Scientist: The target is a ferritin/DPS domain-containing protein from Clostridium, and the design is a 64-residue minibinder.

Target sequence: MEAKHIYKSDLPYPEISCQDKNKSYANLIQVNYAGAISELTAINQYIYHSLAISEKFKDAAHYLKHIAMVEMEHLEILGKLIIALGGNPRFEINKGGRELEWSPKFIEYGSNLASMLRENIDGEKAAIRQYKSTISLIKDDKVIKVLERIIEDEEVHIETLTLLYIKFCKKK

Starting binder: MTEEEKFFSEFTNERLELAKIVLRFPPSPPKNPKDPEAIALAKRNKEATDEAVAVIEKIKKARQ

The predicted pose of the binder on its target:
Amino acid sequence: MEAKHIYKSDLPYPEISCQDKNKSYANLIQVNYAGAISELTAINQYIYHSLAISEKFKDAAHYLKHIAMVEMEHLEILGKLIIALGGNPRFEINKGGRELEWSPKFIEYGSNLASMLRENIDGEKAAIRQYKSTISLIKDDKVIKVLERIIEDEEVHIETLTLLYIKFCKKK
Amino acid sequence: MTEEEKFFSEFTNERLELAKIVLRFPPSPPKNPKDPEAIALAKRNKEATDEAVAVIEKIKKARQ
């Protein structure tokens, strides 16, 4: 049995809702949903890394898989929020009126455990910065609370990934 | 202050206990437990764990 606090915050997710429909806000959140730095990218990157290291580092692979499962919760949360705001949670973003589809080219595959953990840590930090940027453009407090709660999980992910790096990748 | 000390200094005591759990999670057994590379890796992982736990305990003691 593992403590779930190593994968996510112990606080419950808030109600997934908004004050009013707002398609501009849906478009902003869609970047966090399926952009280059996004929940969709994180899910697929963690799954790949877990598979790639599973033979030699089954324990690290287990942690990466469970972090991916939390990112799947985030993807669903953002999808629901996009729908509530009047958007359509397709795996794409709207940039300058153009629809740009999600692509596996956004994944950082890495070559070994150390590079994969570094890419995951950097990805989580970039995701937090992007969520904070999105929050700064939104005035709907219900939406903001959802995004802030997701950030709490991303901070836990950075901690757990850094512990794995210390344990398995620190040299001397 | 080392980077590990900076990292762990941001943790609450509750989170420091969780960190010890992650650090102490037993690694997967190697395919060949007598392989010198497997033995060396296990030693390095244990040393890294022991060093990190020592930093955690130092921080907790200083907070008392």
């Amino acid at each position: 049995m593992e403590a779930k606090h190593i994968y996510k915050s112990d606080l419950p997710y808030p109600e997934i809702s908004c004050q009013d429909k707002n398609k501009s806000y849906a478009n902003l959140i869609q970047v966090n949903y399926a952009g280059a730095i996004s929940e969709l990218t994180a899910i697929n990157q963690y799954i790949y890394h877990s598979l790639a290291i599973s033979e030699k580092f089954k324990d690290a692979a287990h942690y990466l898989k469970h972090i991916a499962m939390v990112e799947m919760e985030h993807l669903e949360i953002l999808g629901k929020l996009i729908i509530a705001l009047g958007g359509n949670p397709r795996f794409e973003i709207n940039k300058g009126g153009r629809e740009l589809e999600w692509s596996p080219k956004f994944i950082e595959y890495g070559s070994n455990l150390a590079s994969m953990l570094r890419e995951n840590i950097d990805g989580e930090k970039a995701a937090i910065r992007q969520y904070k940027s999105t929050i700064s453009l939104i005035k709907d407090d219900k939406v903001i609370k959802v995004l802030e709660r997701i950030i709490e999980d991303e901070e836990v992910h950075i901690e757990t990934l850094t512990l794995l790096y210390i344990k398995f990748c620190k040299k001397k | 202050m080392t980077e590990e000390e900076k990292f762990f200094s941001e943790f609450t005591n509750e989170r420091l206990e969780l960190a010890k759990i992650v650090l102490r999670f037993p690694p997967s057994p190697p395919k060949n437990p007598k392989d010198p590379e497997a033995i060396a890796l296990a030693k390095r992982n244990k040393e890294a764990t022991d060093e990190a736990v020592a930093v955690i305990e130092k921080i907790k003691k200083a907070r008392q």

Where do they meet?

Colleague: On a mostly helical surface comprising target residues 159–170, a stretch from E55 to Y63, and H5 and I6. All structures and binding outcomes here are computed predictions, with nothing measured.

Scientist: Binder A19, in helix 2, rests against target L163. What does A19→N do?

Colleague: It is predicted to weaken binding greatly, leaving no reliable pose. A polar amide probably suits that leucine poorly.

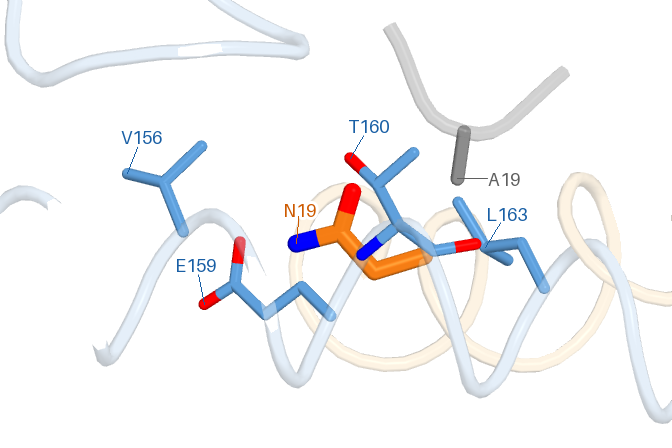
A19→N overlaid on the earlier pose near target E159 and L163, with the old side chain gray, the new one orange and target residues blue. In every panel, a dashed line is a polar contact in that particular model; the text follows the consensus of the predictions, so the two can differ.

Scientist: Loop residue P27 grazes target D59. How about P27→V?

Colleague: Predicted binding is essentially unchanged. Valine reaches target F168, while binder S28 hydrogen-bonds to target D59 and binder E37 pairs with target K56, without evident benefit. We keep proline.

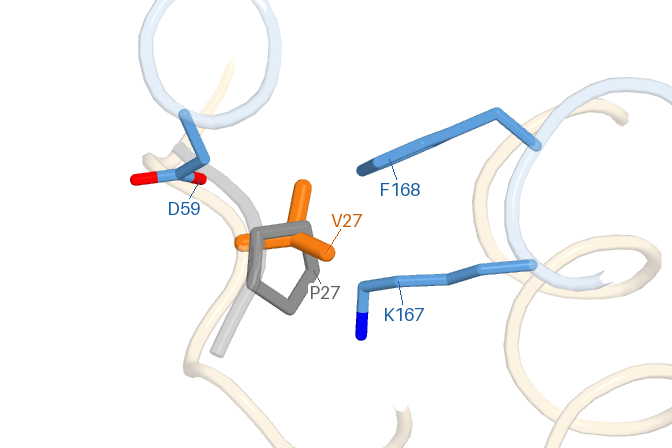
P27→V with target D59, K167 and F168.

Scientist: Next is E14→Q + T49→D. E14, in helix 2, has no lasting target contact, and T49, in helix 3, brushes target K167.

Colleague: Together they are predicted to be very damaging, and the pose becomes uncertain. The old contacts don't explain this, and neither replacement can be singled out.

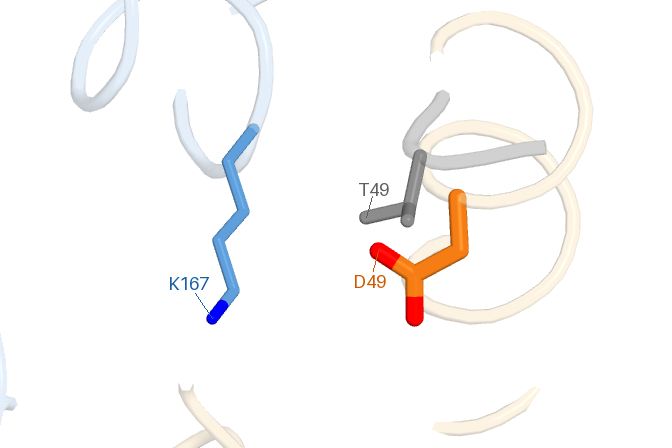
T49→D overlaid on the earlier pose near target K167.

Scientist: Back at the proline skimming target D59, what about P27→A?

Colleague: That is predicted to be tolerated, with no advantage. Alanine also skims D59, and binder I21 gains contact with target M1. The proline ring seems dispensable, but the starting design remains the running best.

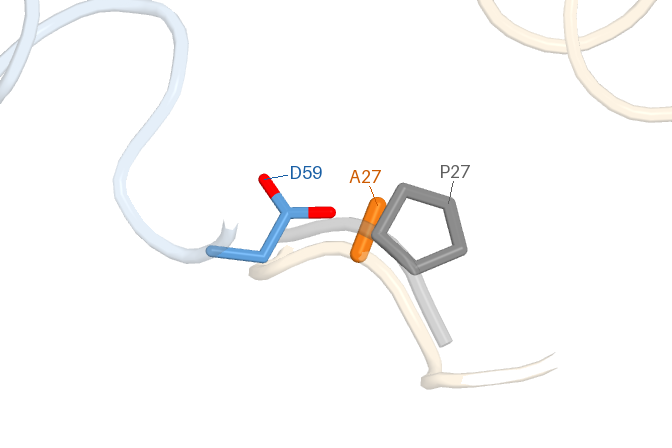
P27→A beside target D59.

Scientist: F11, in the loop after helix 1, lies against target E159. And with F11→M?

Colleague: Predicted binding is improved, and this mutant becomes the running best. Methionine touches the same glutamate, so the contacts offer no clear explanation; a flexible chain may fit more comfortably than a ring.

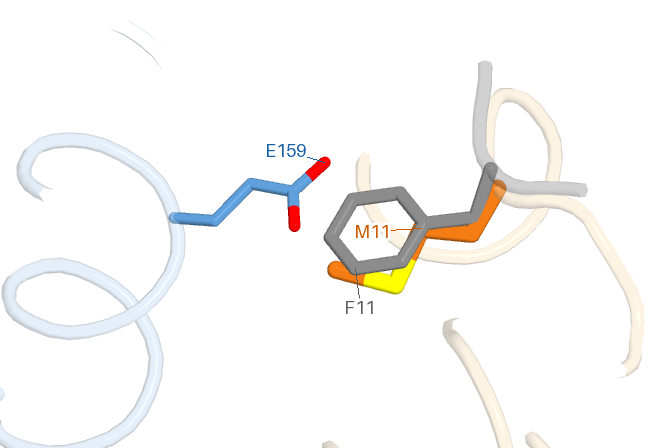
F11→M beside target E159.

Scientist: F7, in helix 1, covers target E159, T162, L163 and I166. What happens with F7→Y?

Colleague: The mutant is predicted to bind worse. Tyrosine retains only T162 and I166. Binder E4 also loses target I166, and binder R15 loses a hydrogen bond to the backbone of target H5. Accommodating the hydroxyl may shift the helix.

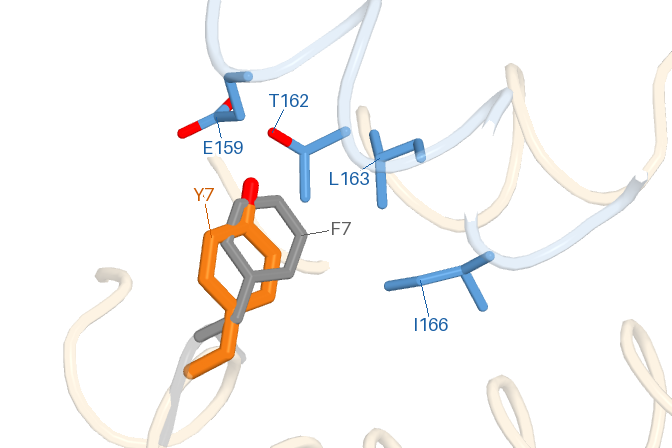
F7→Y with target E159, T162, L163 and I166.

Scientist: Our new methionine sits against target E159. What does M11→R give?

Colleague: It is predicted to impair binding severely, with no dependable pose despite the opposite charges. Since phenylalanine and methionine both fit, this position probably needs a nonpolar side chain.

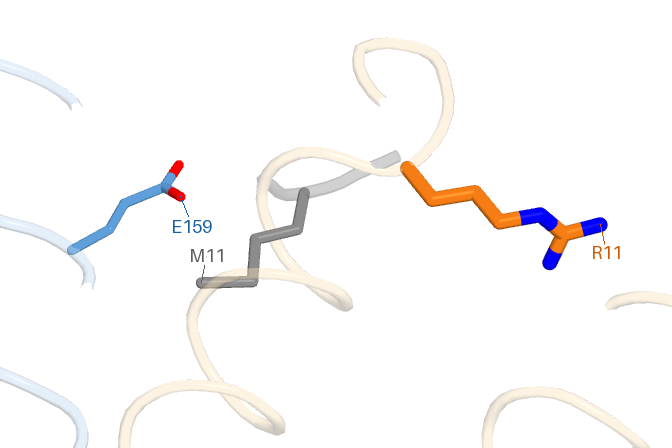
M11→R overlaid on the earlier pose near target E159.

Scientist: F8, in helix 1, contacts target L163 and I166. How does F8→H fare?

Colleague: Predicted binding is sharply reduced, and the binder cannot be placed with confidence. A smaller, more polar ring is probably a poor partner for those two hydrophobic residues.

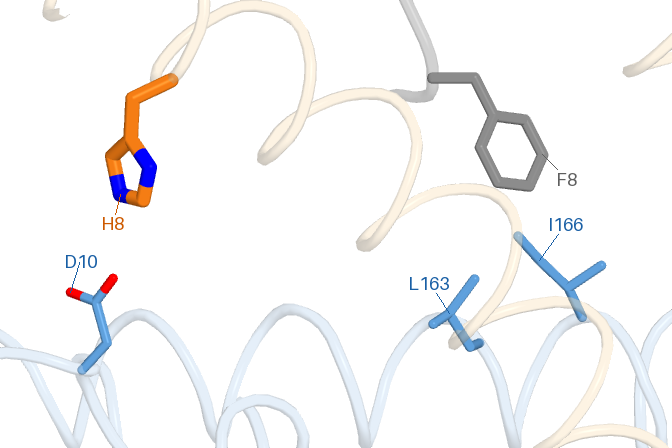
F8→H overlaid on the earlier pose near target D10, L163 and I166.

Scientist: A48, in helix 3, nestles against target K167. What about A48→D?

Colleague: This replacement is predicted to weaken binding. Aspartate touches target K170 instead, without a salt bridge. It may pay the cost of shedding water and get little back.

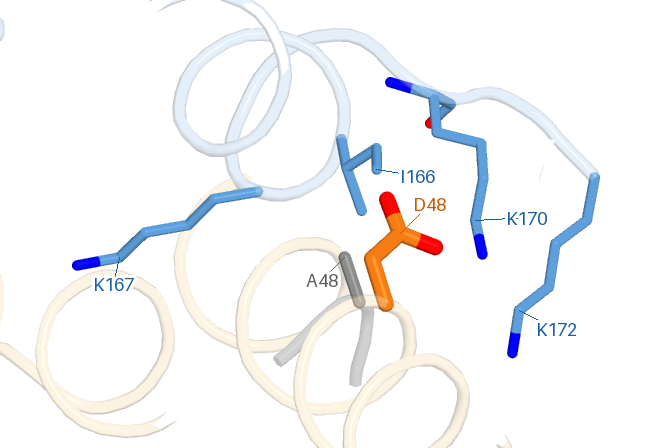
A48→D with target I166, K167, K170 and K172.

Scientist: Now take I21→D + N45→T. I21, in helix 2, lightly touches target Y63, and N45, in helix 3, meets target F168.

Colleague: The pair is predicted to strengthen binding and joins M11 in the running best. D21 has no persistent target contact, T45 touches both target K167 and F168, and binder V22 gains a backbone hydrogen bond to K167. Threonine's methyl may suit that surface, though neither replacement can be credited alone.

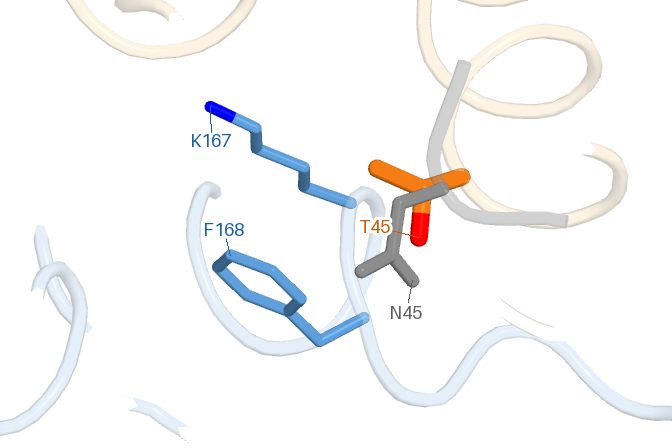
N45→T with target K167 and F168.

Scientist: L18, in helix 2, now only grazes target H5 and I6. What comes of L18→F?

Colleague: Predicted binding stays about level, so leucine remains. The ring settles against H5, binder S28 hydrogen-bonds to target D59, and binder E51 pairs with target K172. There seems to be room for bulk, but little reward.

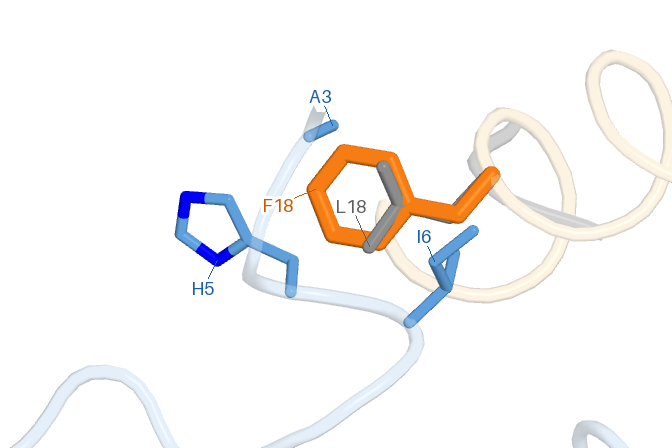
L18→F with target A3, H5 and I6.

Scientist: Returning to the phenylalanine on target L163 and I166, what about F8→A?

Colleague: That mutant is predicted to bind far worse. Alanine makes no lasting contact, and the salt bridge from binder E51 to target K170 disappears. Taken with histidine, this suggests position 8 needs both size and hydrophobicity.

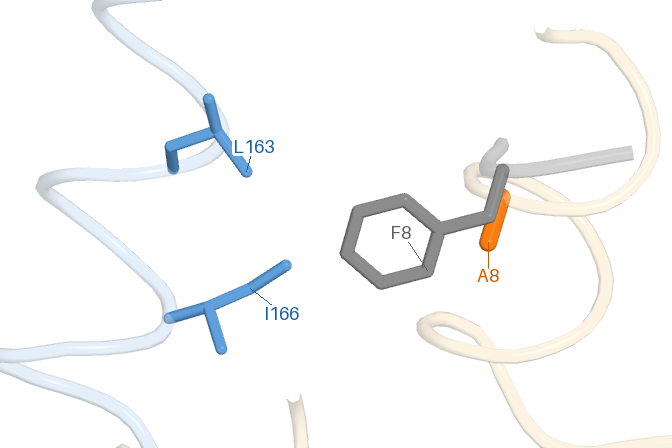
F8→A with target L163 and I166.

Scientist: Consider A19→I + L41→I. A19 touches target L163, and L41, in helix 3, touches target F57.

Colleague: The combination is predicted to be tolerated, without displacing the running best. Both isoleucines keep those partners. Binder S28 and E37 gain contacts with target D59 and K56 respectively, while binder V22 and F25 lose backbone bonds to target K167, and F25 leaves D59. Asparagine's problem at 19 therefore looks more like polarity than size.

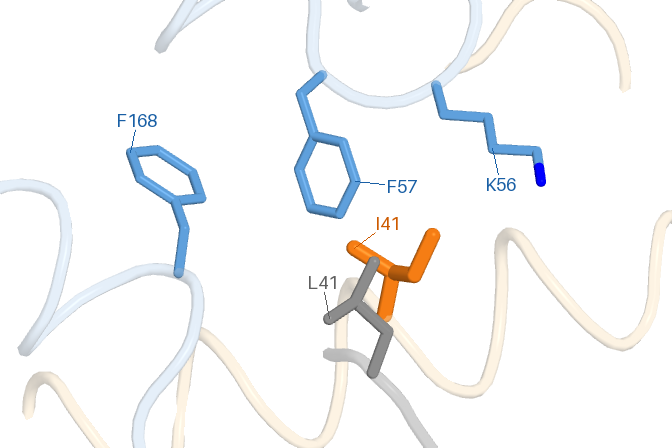
L41→I with target K56, F57 and F168.

Scientist: R15, in helix 2, forms a salt bridge with target E159 and a hydrogen bond to the backbone of target H5. What does R15→A do?

Colleague: It is predicted to be highly damaging. Alanine holds neither partner, probably removing an anchor that spans two separate stretches of the target.

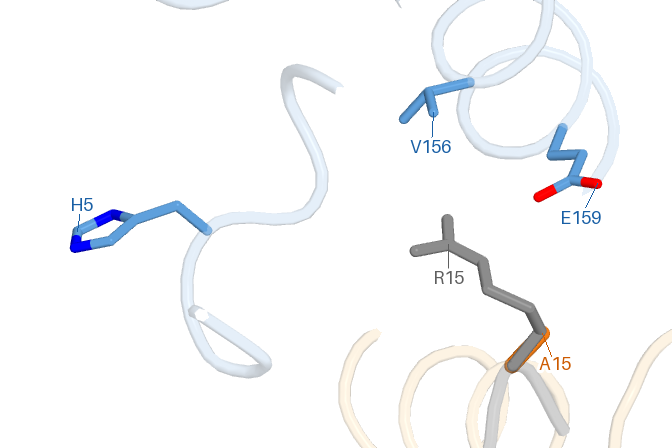
R15→A with target H5, V156 and E159.

Scientist: Loop residue F25 leans on target D59, and its backbone hydrogen-bonds to target K167. How about F25→R?

Colleague: This is predicted to improve binding, so R25 enters the running best. The backbone bond survives, the D59 packing goes, and binder S28 hydrogen-bonds to D59. Those S28 bonds also appear in neutral mutants, so they may not be the cause. Arginine could suit the nearby acidic surface, although it forms no salt bridge.

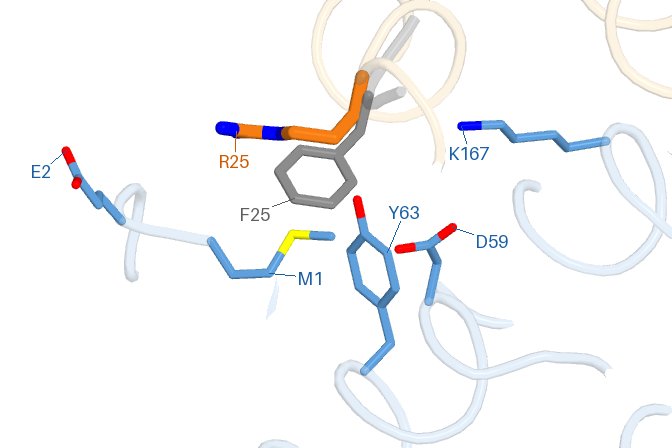
F25→R with target E2, D59, Y63 and K167.

Scientist: A52, in helix 3, just reaches target I166. What happens with A52→K?

Colleague: Predicted binding is greatly reduced. Lysine lies against I166, but salt bridges from binder E4 to target K170 and binder E37 to target K56 vanish. Binder L23 trades its backbone bond to target K167 for packing. A long positive side chain may crowd and repel the target's lysine-rich tail.

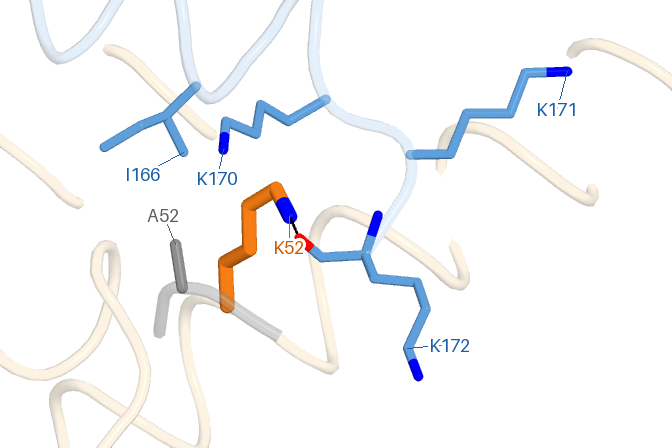
A52→K with target I166, K170, K171 and K172.

Scientist: Which design is best overall?

Colleague: The one carrying F11→M + I21→D + F25→R + N45→T. It is predicted to bind far better than the start, with a confidently modelled interface.

Final binder: MTEEEKFFSEMTNERLELAKDVLRRPPSPPKNPKDPEAIALAKRTKEATDEAVAVIEKIKKARQ

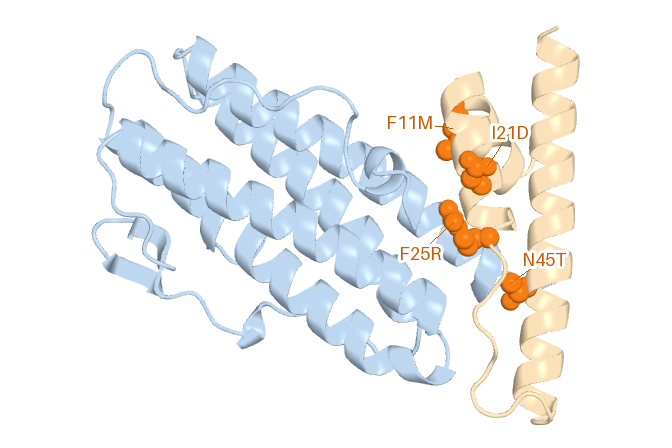
The final complex, with the target pale blue, the binder pale orange and side chains differing from the start as orange spheres.

Scientist: So what does this target want from a binder?

Colleague: The predictions favor a hydrophobic core over target L163 and I166: phenylalanines at binder positions 7 and 8 and a nonpolar residue at 19, alongside V22 and L23. Beside target E159, they favor methionine at 11 and arginine at 15. Target K167 takes backbone hydrogen bonds from binder 22, 23 and 25, with arginine preferred to phenylalanine at 25. Threonine at 45 is favored together with aspartate at 21, and binder E4, E37 and E51 pair with target lysines at the rim.

They argue against adding polarity at 7, 8 or 19, shrinking 8 or 15, and putting charged residues in place of the alanines at 48 and 52. A nearby opposite charge is not enough to justify a replacement, as arginine at 11 and aspartate at 48 suggest.